The binder covered a surface of the DUF3072 domain-containing protein from Fulvimarina made up of a strand near the N-terminus, the loops flanking it and one face of a neighbouring helix. It was a minibinder of 92 residues, which met this surface mainly with a β-sheet and a helix.

Target sequence: MSQTTRFDHPEHGSYDSPAAVAADEKLSTEDKKTLLQEWKQSLEHVLVNDPHASDAKTTRDEIDRAEMTL

Starting binder sequence: MELLSSRLEDYGGYYLLIARFRARTKSGREIEVRAYLIAKKSSPPENPYMPGVIHFPDDVSDVSEEELRELSREAIRIARAVLKRLVLALHQ

Backbone model:
């Protein structure tokens, strides 16, 4: 399934999912938390501008779950 | 890809750029691509830290994952240049 939203980080590039961020052994725990929070912040703005973007809602929930594993 | 519009919003601790692009896929479809980029005000204005999200239309099943990554990279490059220019202008 193609995701219609894609996160880009200036230093770490793109991730396919929030779980991939949590699983990336190159990232410190602090970097993982920061990256996930930045992703979520961007998605909230997507949702303000398109409240029916269900893909963005799903990803936001995935971020919350990934954060819980840290 | 063609920048259609952009706007900059101030959220106190960061700026938000919303940029809209027209892109043509390899299959010949015109789609609208949107970039939502954040520039933290704590970042140096000459080298701002600008993470964000690229948002595609709901139905891009005819566009390969490789092409979506290429379109995302192009949109990010253009949107970051716009955001950097606007942030620098605010610091003059």
């Amino acid at each position: 399934m193609s995701q219609t939203t894609r996160f880009d980080h200036p230093e770490h590039g793109s991730y396919d999912s929030p779980a991939a961020v949590a699983a990336d052994e190159k990232l410190s725990t602090e970097d993982k938390k920061t990256l996930l929070q930045e992703w979520k912040q961007s998605l909230e703005h997507v949702l303000v501008n398109d409240p029916h973007a269900s893909d963005a809602k799903t990803t936001r929930d995935e971020i919350d779950r990934a954060e819980m594993t840290l | 890809m063609e920048l259609l519009s952009s706007r900059l919003e101030d959220y106190g601790g960061y700026y938000l750029l919303i940029a809209r692009f027209r892109a043509r896929t390899k299959s010949g479809r015109e789609i609208e691509v949107r970039a939502y980029l954040i520039a933290k005000k704590s970042s140096p204005p000459e080298n701002p830290y600008m993470p964000g999200v690229i948002h595609f239309p709901d139905d891009v099943s005819d566009v390969s994952e490789e092409e979506l990554r290429e379109l995302s990279r192009e949109a990010i490059r253009i949107a970051r240049a716009v955001l950097k220019r606007l942030v620098l202008a605010l610091h003059q």

All structures and outcomes described here were computed by structure prediction, not measured, and real binding may differ. Each variant carried one substitution in the binder and was compared with the parent sequence, the best design up to that point.

## Variant V53T

With V53T, the design scored far above the starting sequence and became the parent. Val53, in the binder's fourth strand, had packed against target Thr5, Phe7, Ser42, Leu43 and Val46, where the target's strand met its helix. Threonine kept only the Val46 packing but formed a hydrogen bond to target Ser42. Since threonine is close to valine in shape, the gain probably came from giving the serine a polar partner without adding bulk.

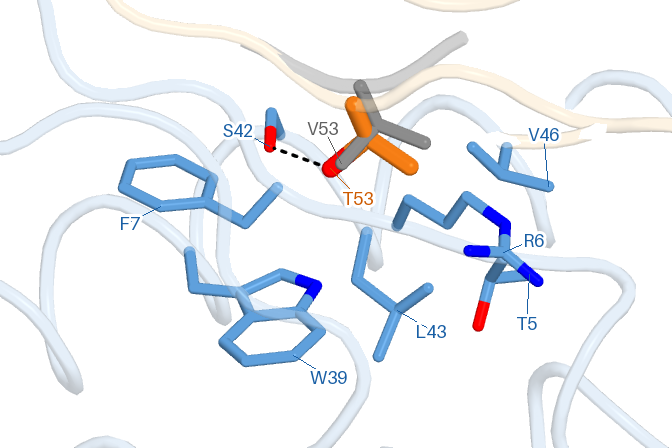
V53T beside target Phe7, Ser42 and Val46, with the old side chain gray, the new one orange and target residues blue. Here and below, any dashes link polar atoms that lie close in one sampled model; the discussion ignores those that don't recur across predictions.

## Variant S61D

S61D scored level with the parent sequence and was not kept. Ser61, in a binder loop, had no consistent contact with the target, and aspartate only grazed target Ser2. A salt bridge appeared between binder Lys40 and target Glu38, with no evident benefit.

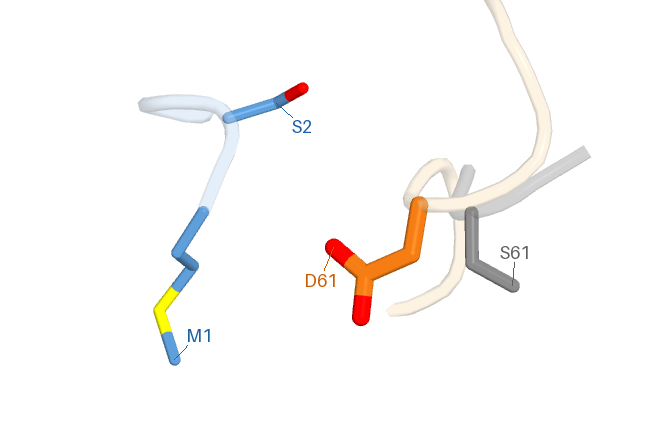
S61D with target Met1 and Ser2.

## Variant L68Y

The L68Y variant scored below the parent. Leu68, in the binder's helix, had rested against target Arg6. Tyrosine kept this contact, reached target Met1 and Gln3, and hydrogen-bonded to the backbone of target Thr5. However, binder Glu65 lost its salt bridge to Arg6, suggesting that the larger ring disturbed the arrangement around the arginine.

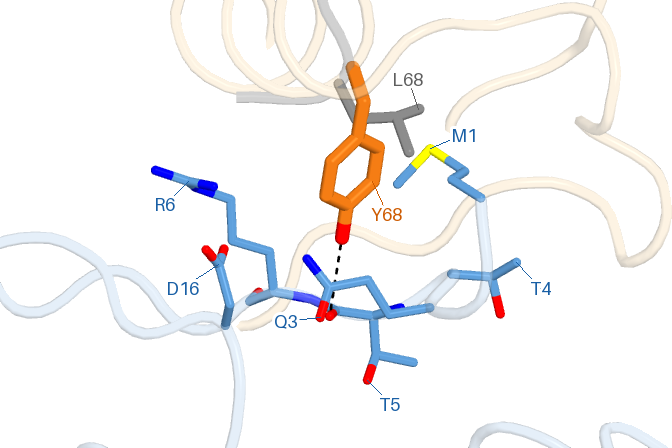
L68Y near target Met1, Gln3, Thr5 and Arg6.

## Variant F56L

F56L scored above the parent sequence and was carried forward. Binder residue 56 lay in the fourth strand, which paired with the target's strand, and both side chains allowed a backbone hydrogen bond to target Thr4. In the parent, phenylalanine packed only on Thr4, whereas leucine also touched target Arg6. The smaller aliphatic group may have settled more readily between the two.

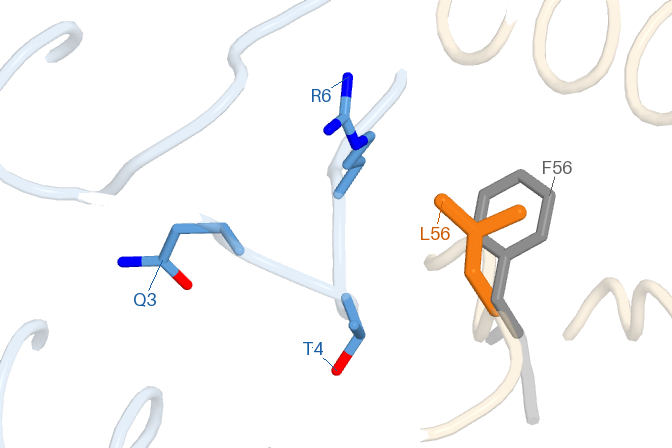
F56L alongside target Gln3, Thr4 and Arg6.

## Variant P57A

P57A left the score essentially unchanged, and the parent was retained. Proline in this binder loop had only brushed target Thr4. Alanine made a backbone hydrogen bond to target Gln3, and binder Val60 paired with the backbone of target Ser2. Among other shifts, binder Leu56 lost its contact with target Arg6, so gains and losses may have cancelled.

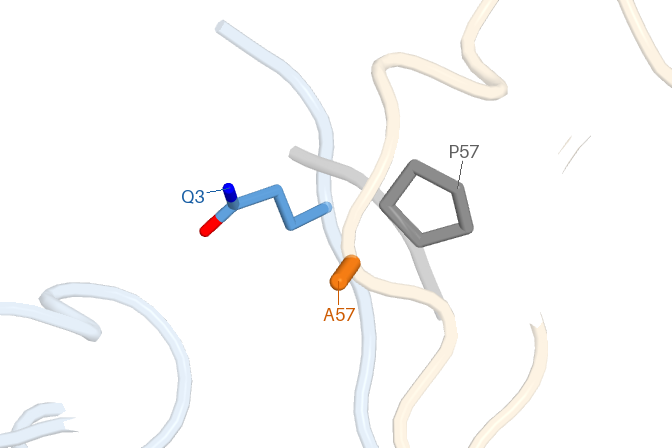
P57A next to target Gln3.

## Variant Y11R

Introducing Y11R put the score below that of the parent. Tyr11, in a binder loop, packed against His45 on the target's helix, and arginine did likewise. The contacts alone did not explain the decline, although a rigid aromatic ring may suit a histidine better than a flexible, positively charged chain.

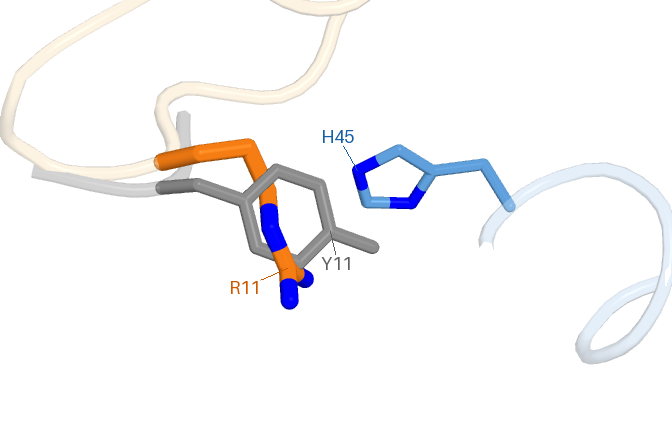
Y11R against target His45.

## Variant R80L

R80L scored on a par with the parent and was not adopted. From the binder's helix, Arg80 had formed a salt bridge and a backbone-directed hydrogen bond with target Asp8, and had packed on target Pro10. Leucine made no lasting contact. Either these interactions contributed little, as is common for exposed salt bridges, or new ones compensated, including a hydrogen bond from binder Thr53 to target Trp39.

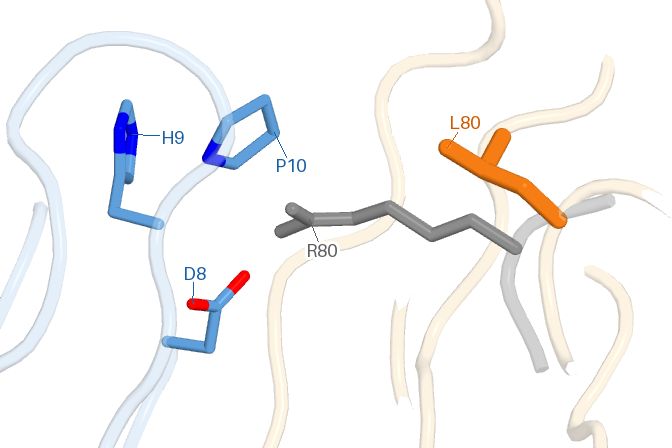
R80L with target Asp8, His9 and Pro10.

## Variant Y14F

The score fell far below the parent's with Y14F. Tyr14, in the binder's second strand, had packed on target Gln41 and His45 and hydrogen-bonded to the histidine. Phenylalanine retained only the His45 packing. Because the two residues differ by just a hydroxyl, this group and its hydrogen bond appeared important for engaging the target's helix.

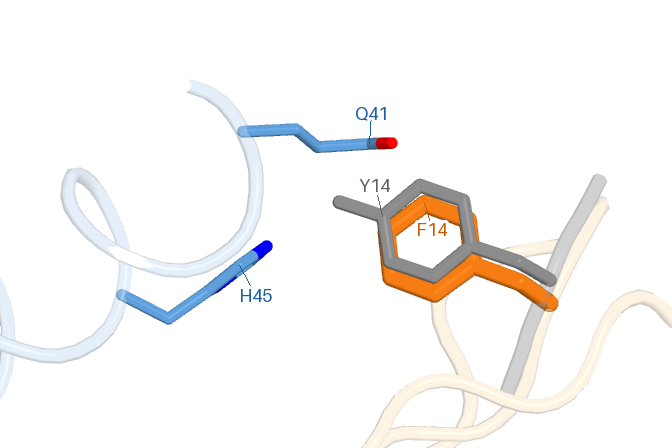
Y14F beside target Gln41 and His45.

## Variant Y49R

Y49R scored about the same as the parent, which stayed in place. Binder Tyr49, in a loop, had hydrogen-bonded to target His9 and Glu38 while packing on both and on target Pro10. Arginine preserved the bond to His9 and exchanged the rest for packing and a salt bridge with target Glu11. This acidic patch seemed to accept either set of interactions.

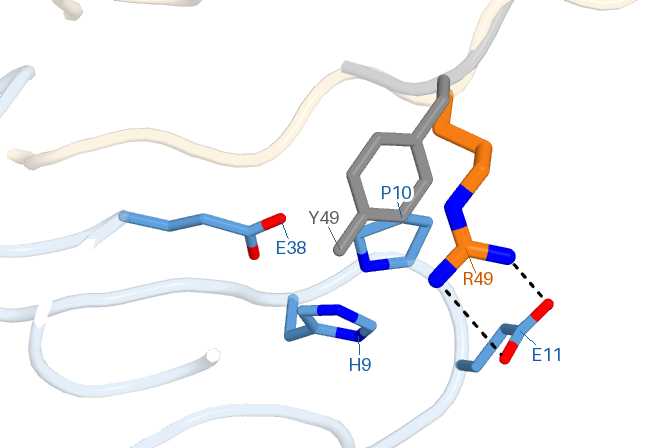
Y49R among target His9, Pro10, Glu11 and Glu38.

## Variant L56Y

L56Y scored below the parent sequence. Tyrosine maintained the backbone hydrogen bond and packing with target Thr4, but lost the contact that leucine made with target Arg6. This echoed the behaviour of phenylalanine and supported the inference that an aromatic ring fitted this strand position less well.

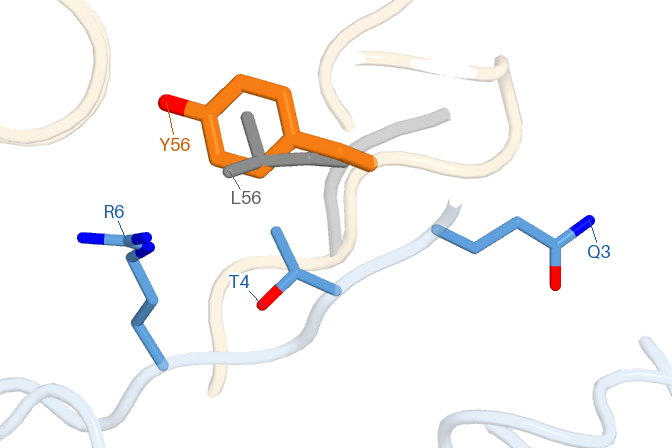
L56Y alongside target Gln3, Thr4 and Arg6.

## Variant T53Y

With T53Y, the design scored far below its parent. Binder Thr53 had packed on target Val46 and engaged target Ser42 through side-chain and backbone hydrogen bonds. The tyrosine variant could not be placed on the target with confidence, so its contacts could not be interpreted. A site that held valine or threonine was probably too confined for so large a ring.

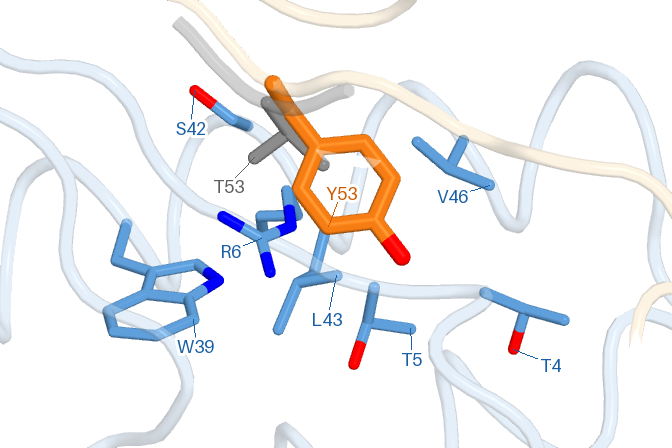
T53Y near target Thr5, Trp39, Ser42, Leu43 and Val46.

## Variant L16F

L16F brought the score far below the parent's. Leu16, in the binder's second strand, packed on target His45, as did phenylalanine. Elsewhere, binder Ile18 gained contact with target Asn49, while binder His55 lost contact with target Val46. The ring may have shifted the sheet against the helix, though these small changes hardly accounted for the size of the drop.

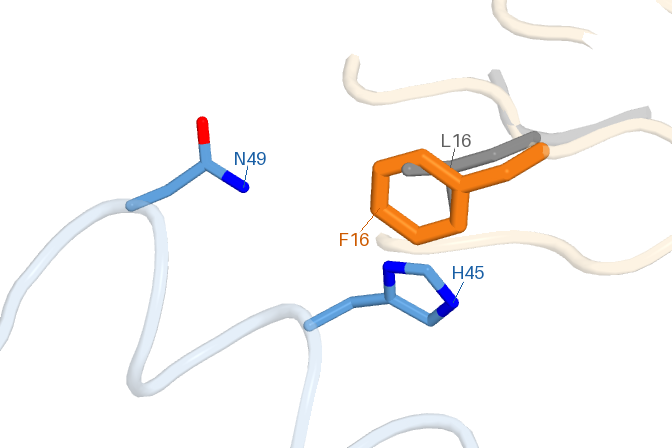
L16F with target His45 and Asn49.

## Variant Y49W

The variant carrying Y49W scored below the parent. Tryptophan in this binder loop packed on target His9, Pro10 and Glu11 and still hydrogen-bonded to target Glu38, but no longer to His9. Tyrosine and arginine had both made that bond and scored alike, which suggested that it mattered more than a broader ring.

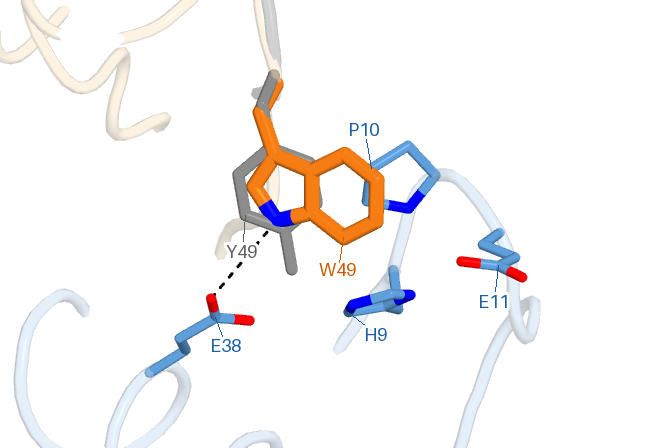
Y49W among target His9, Pro10, Glu11 and Glu38.

## Variant M50L

M50L scored far below the parent sequence. Met50, in the binder's fourth strand, had only grazed target Pro10, and leucine made similarly marginal contact with Pro10 and target Asp8. Binder Arg69 and Arg80 lost their salt bridges to target Asp16 and Asp8, but R80L had lost both without penalty. The contacts therefore left the result unexplained, and the branched side chain may instead have disturbed the binder's own packing.

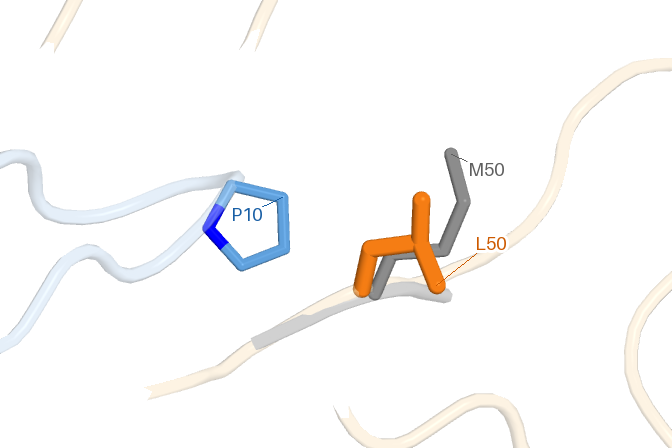
M50L next to target Pro10.

## Variant H55N

After H55N, the score was below the parent's. His55, in the binder's fourth strand, had packed on target Thr5 and Val46 and hydrogen-bonded to target Asp55. Asparagine replaced all of this with a hydrogen bond to Thr5. It was probably too small to fill the site and reach the aspartate.

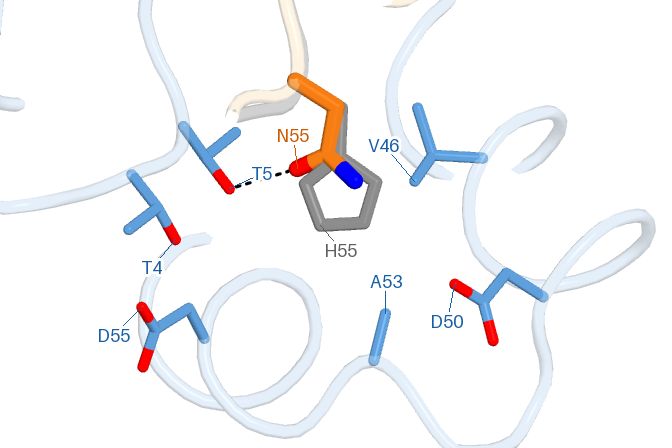
H55N near target Thr5, Val46 and Asp55.

## Variant L16M

L16M also scored below the parent. Methionine packed on target His45 as leucine had, but binder Ile38 lost contact with target Ser42, and binder Thr53 with target Val46. As with phenylalanine, a different hydrophobic shape seemed to alter how the neighbouring strands sat on the helix.

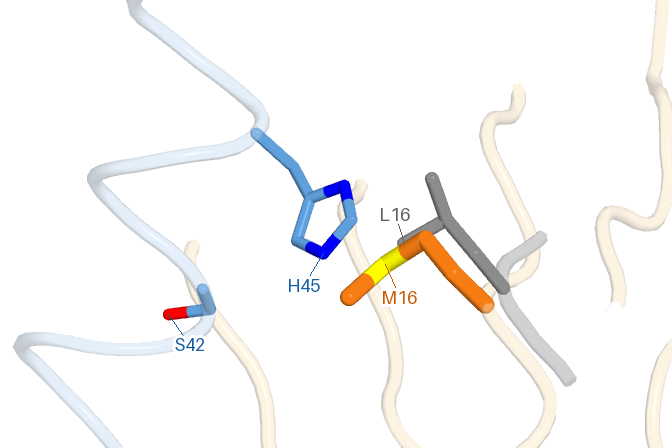
L16M beside target Ser42 and His45.

## Variant P51F

P51F scored above the parent sequence and replaced it. In the parent, Pro51 of the binder's fourth strand packed on target Phe7 and Pro10. Phenylalanine kept the Phe7 contact and traded Pro10 for Glu38 on the target's helix. The larger ring plausibly filled the space between strand and helix better. The gain came even though binder Tyr14 no longer packed on target Gln41.

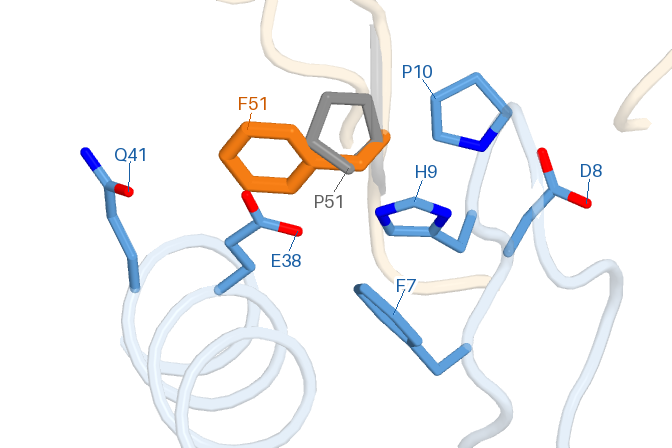
P51F with target Phe7, Pro10 and Glu38.

## Variant L16D

Compared with the new parent, L16D scored below. Aspartate packed on target His45 and added a hydrogen bond to it. However, binder Tyr14 lost its own bond to His45, turning to target Gln41, and binder Tyr36 ceased to pack on the histidine. The carboxylate may have competed with Tyr14, disrupting an interaction that Y14F had suggested was valuable.

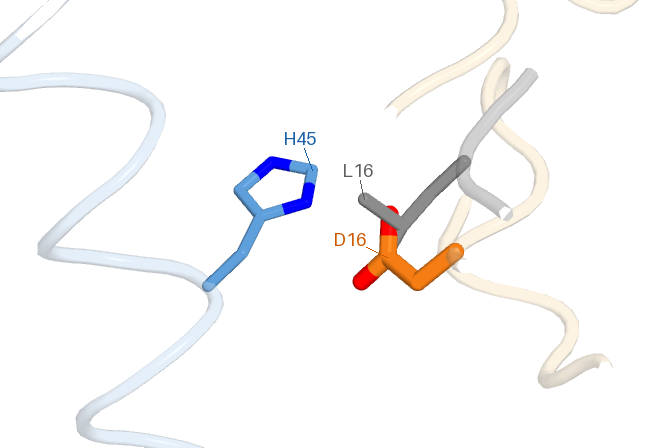
L16D against target His45.

## Variant H55F

H55F scored far below the parent sequence. Phenylalanine kept the binder histidine's packing on target Thr5, Val46 and Asp55 and extended it to target Leu43 and Ala56, but could not hydrogen-bond to Asp55. Asparagine had also lacked this bond, and a nonpolar ring beside an unpartnered carboxylate may have been costlier still.

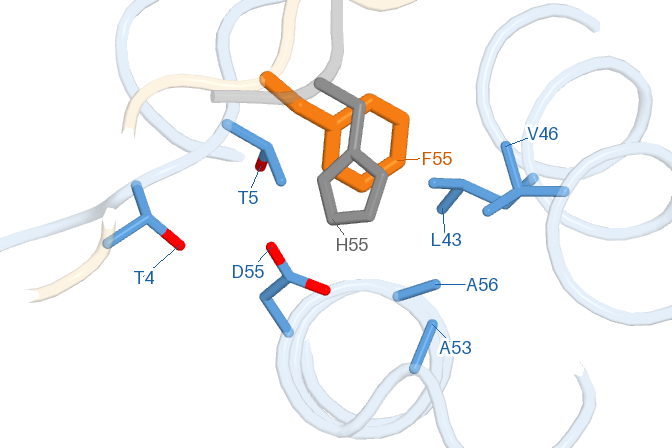
H55F among target Thr5, Leu43, Val46, Asp55 and Ala56.

## The resulting design and the target's preferences

The best design combined V53T, F56L and P51F, all in the binder's fourth strand. It scored far above the starting sequence, and its interface was predicted with confidence.

Final binder sequence: MELLSSRLEDYGGYYLLIARFRARTKSGREIEVRAYLIAKKSSPPENPYMFGTIHLPDDVSDVSEEELRELSREAIRIARAVLKRLVLALHQ

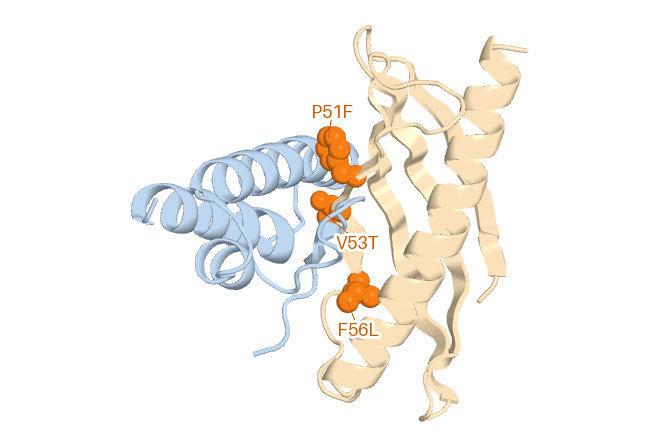
The whole final complex, with the target pale blue, the binder pale orange and side chains that differ from the start as orange spheres.

The predictions favored a binder strand that paired through the backbones of residues 52, 54 and 56 with target Asp8, Arg6 and Thr4. Along this strand they favored phenylalanine at 51 against target Phe7 and Glu38, a small hydroxyl-bearing residue at 53 for target Ser42, a histidine at 55 that could both pack and bond to target Asp55, and leucine at 56 against target Thr4 and Arg6. Methionine was preferred to leucine at 50, for reasons that remained unclear.

Around target His45, the modelled preference was for binder Tyr11, Leu16 and Tyr14 with its hydroxyl intact. Binder position 49 did best with tyrosine or arginine, each able to bond to target His9, while the substitutions tried at 57, 61 and 80 made little difference. The predictions argued against aromatic rings at binder positions 16, 53, 56 and 68, and against giving up the hydrogen bonds to target His9, His45 or Asp55, even in exchange for wider packing.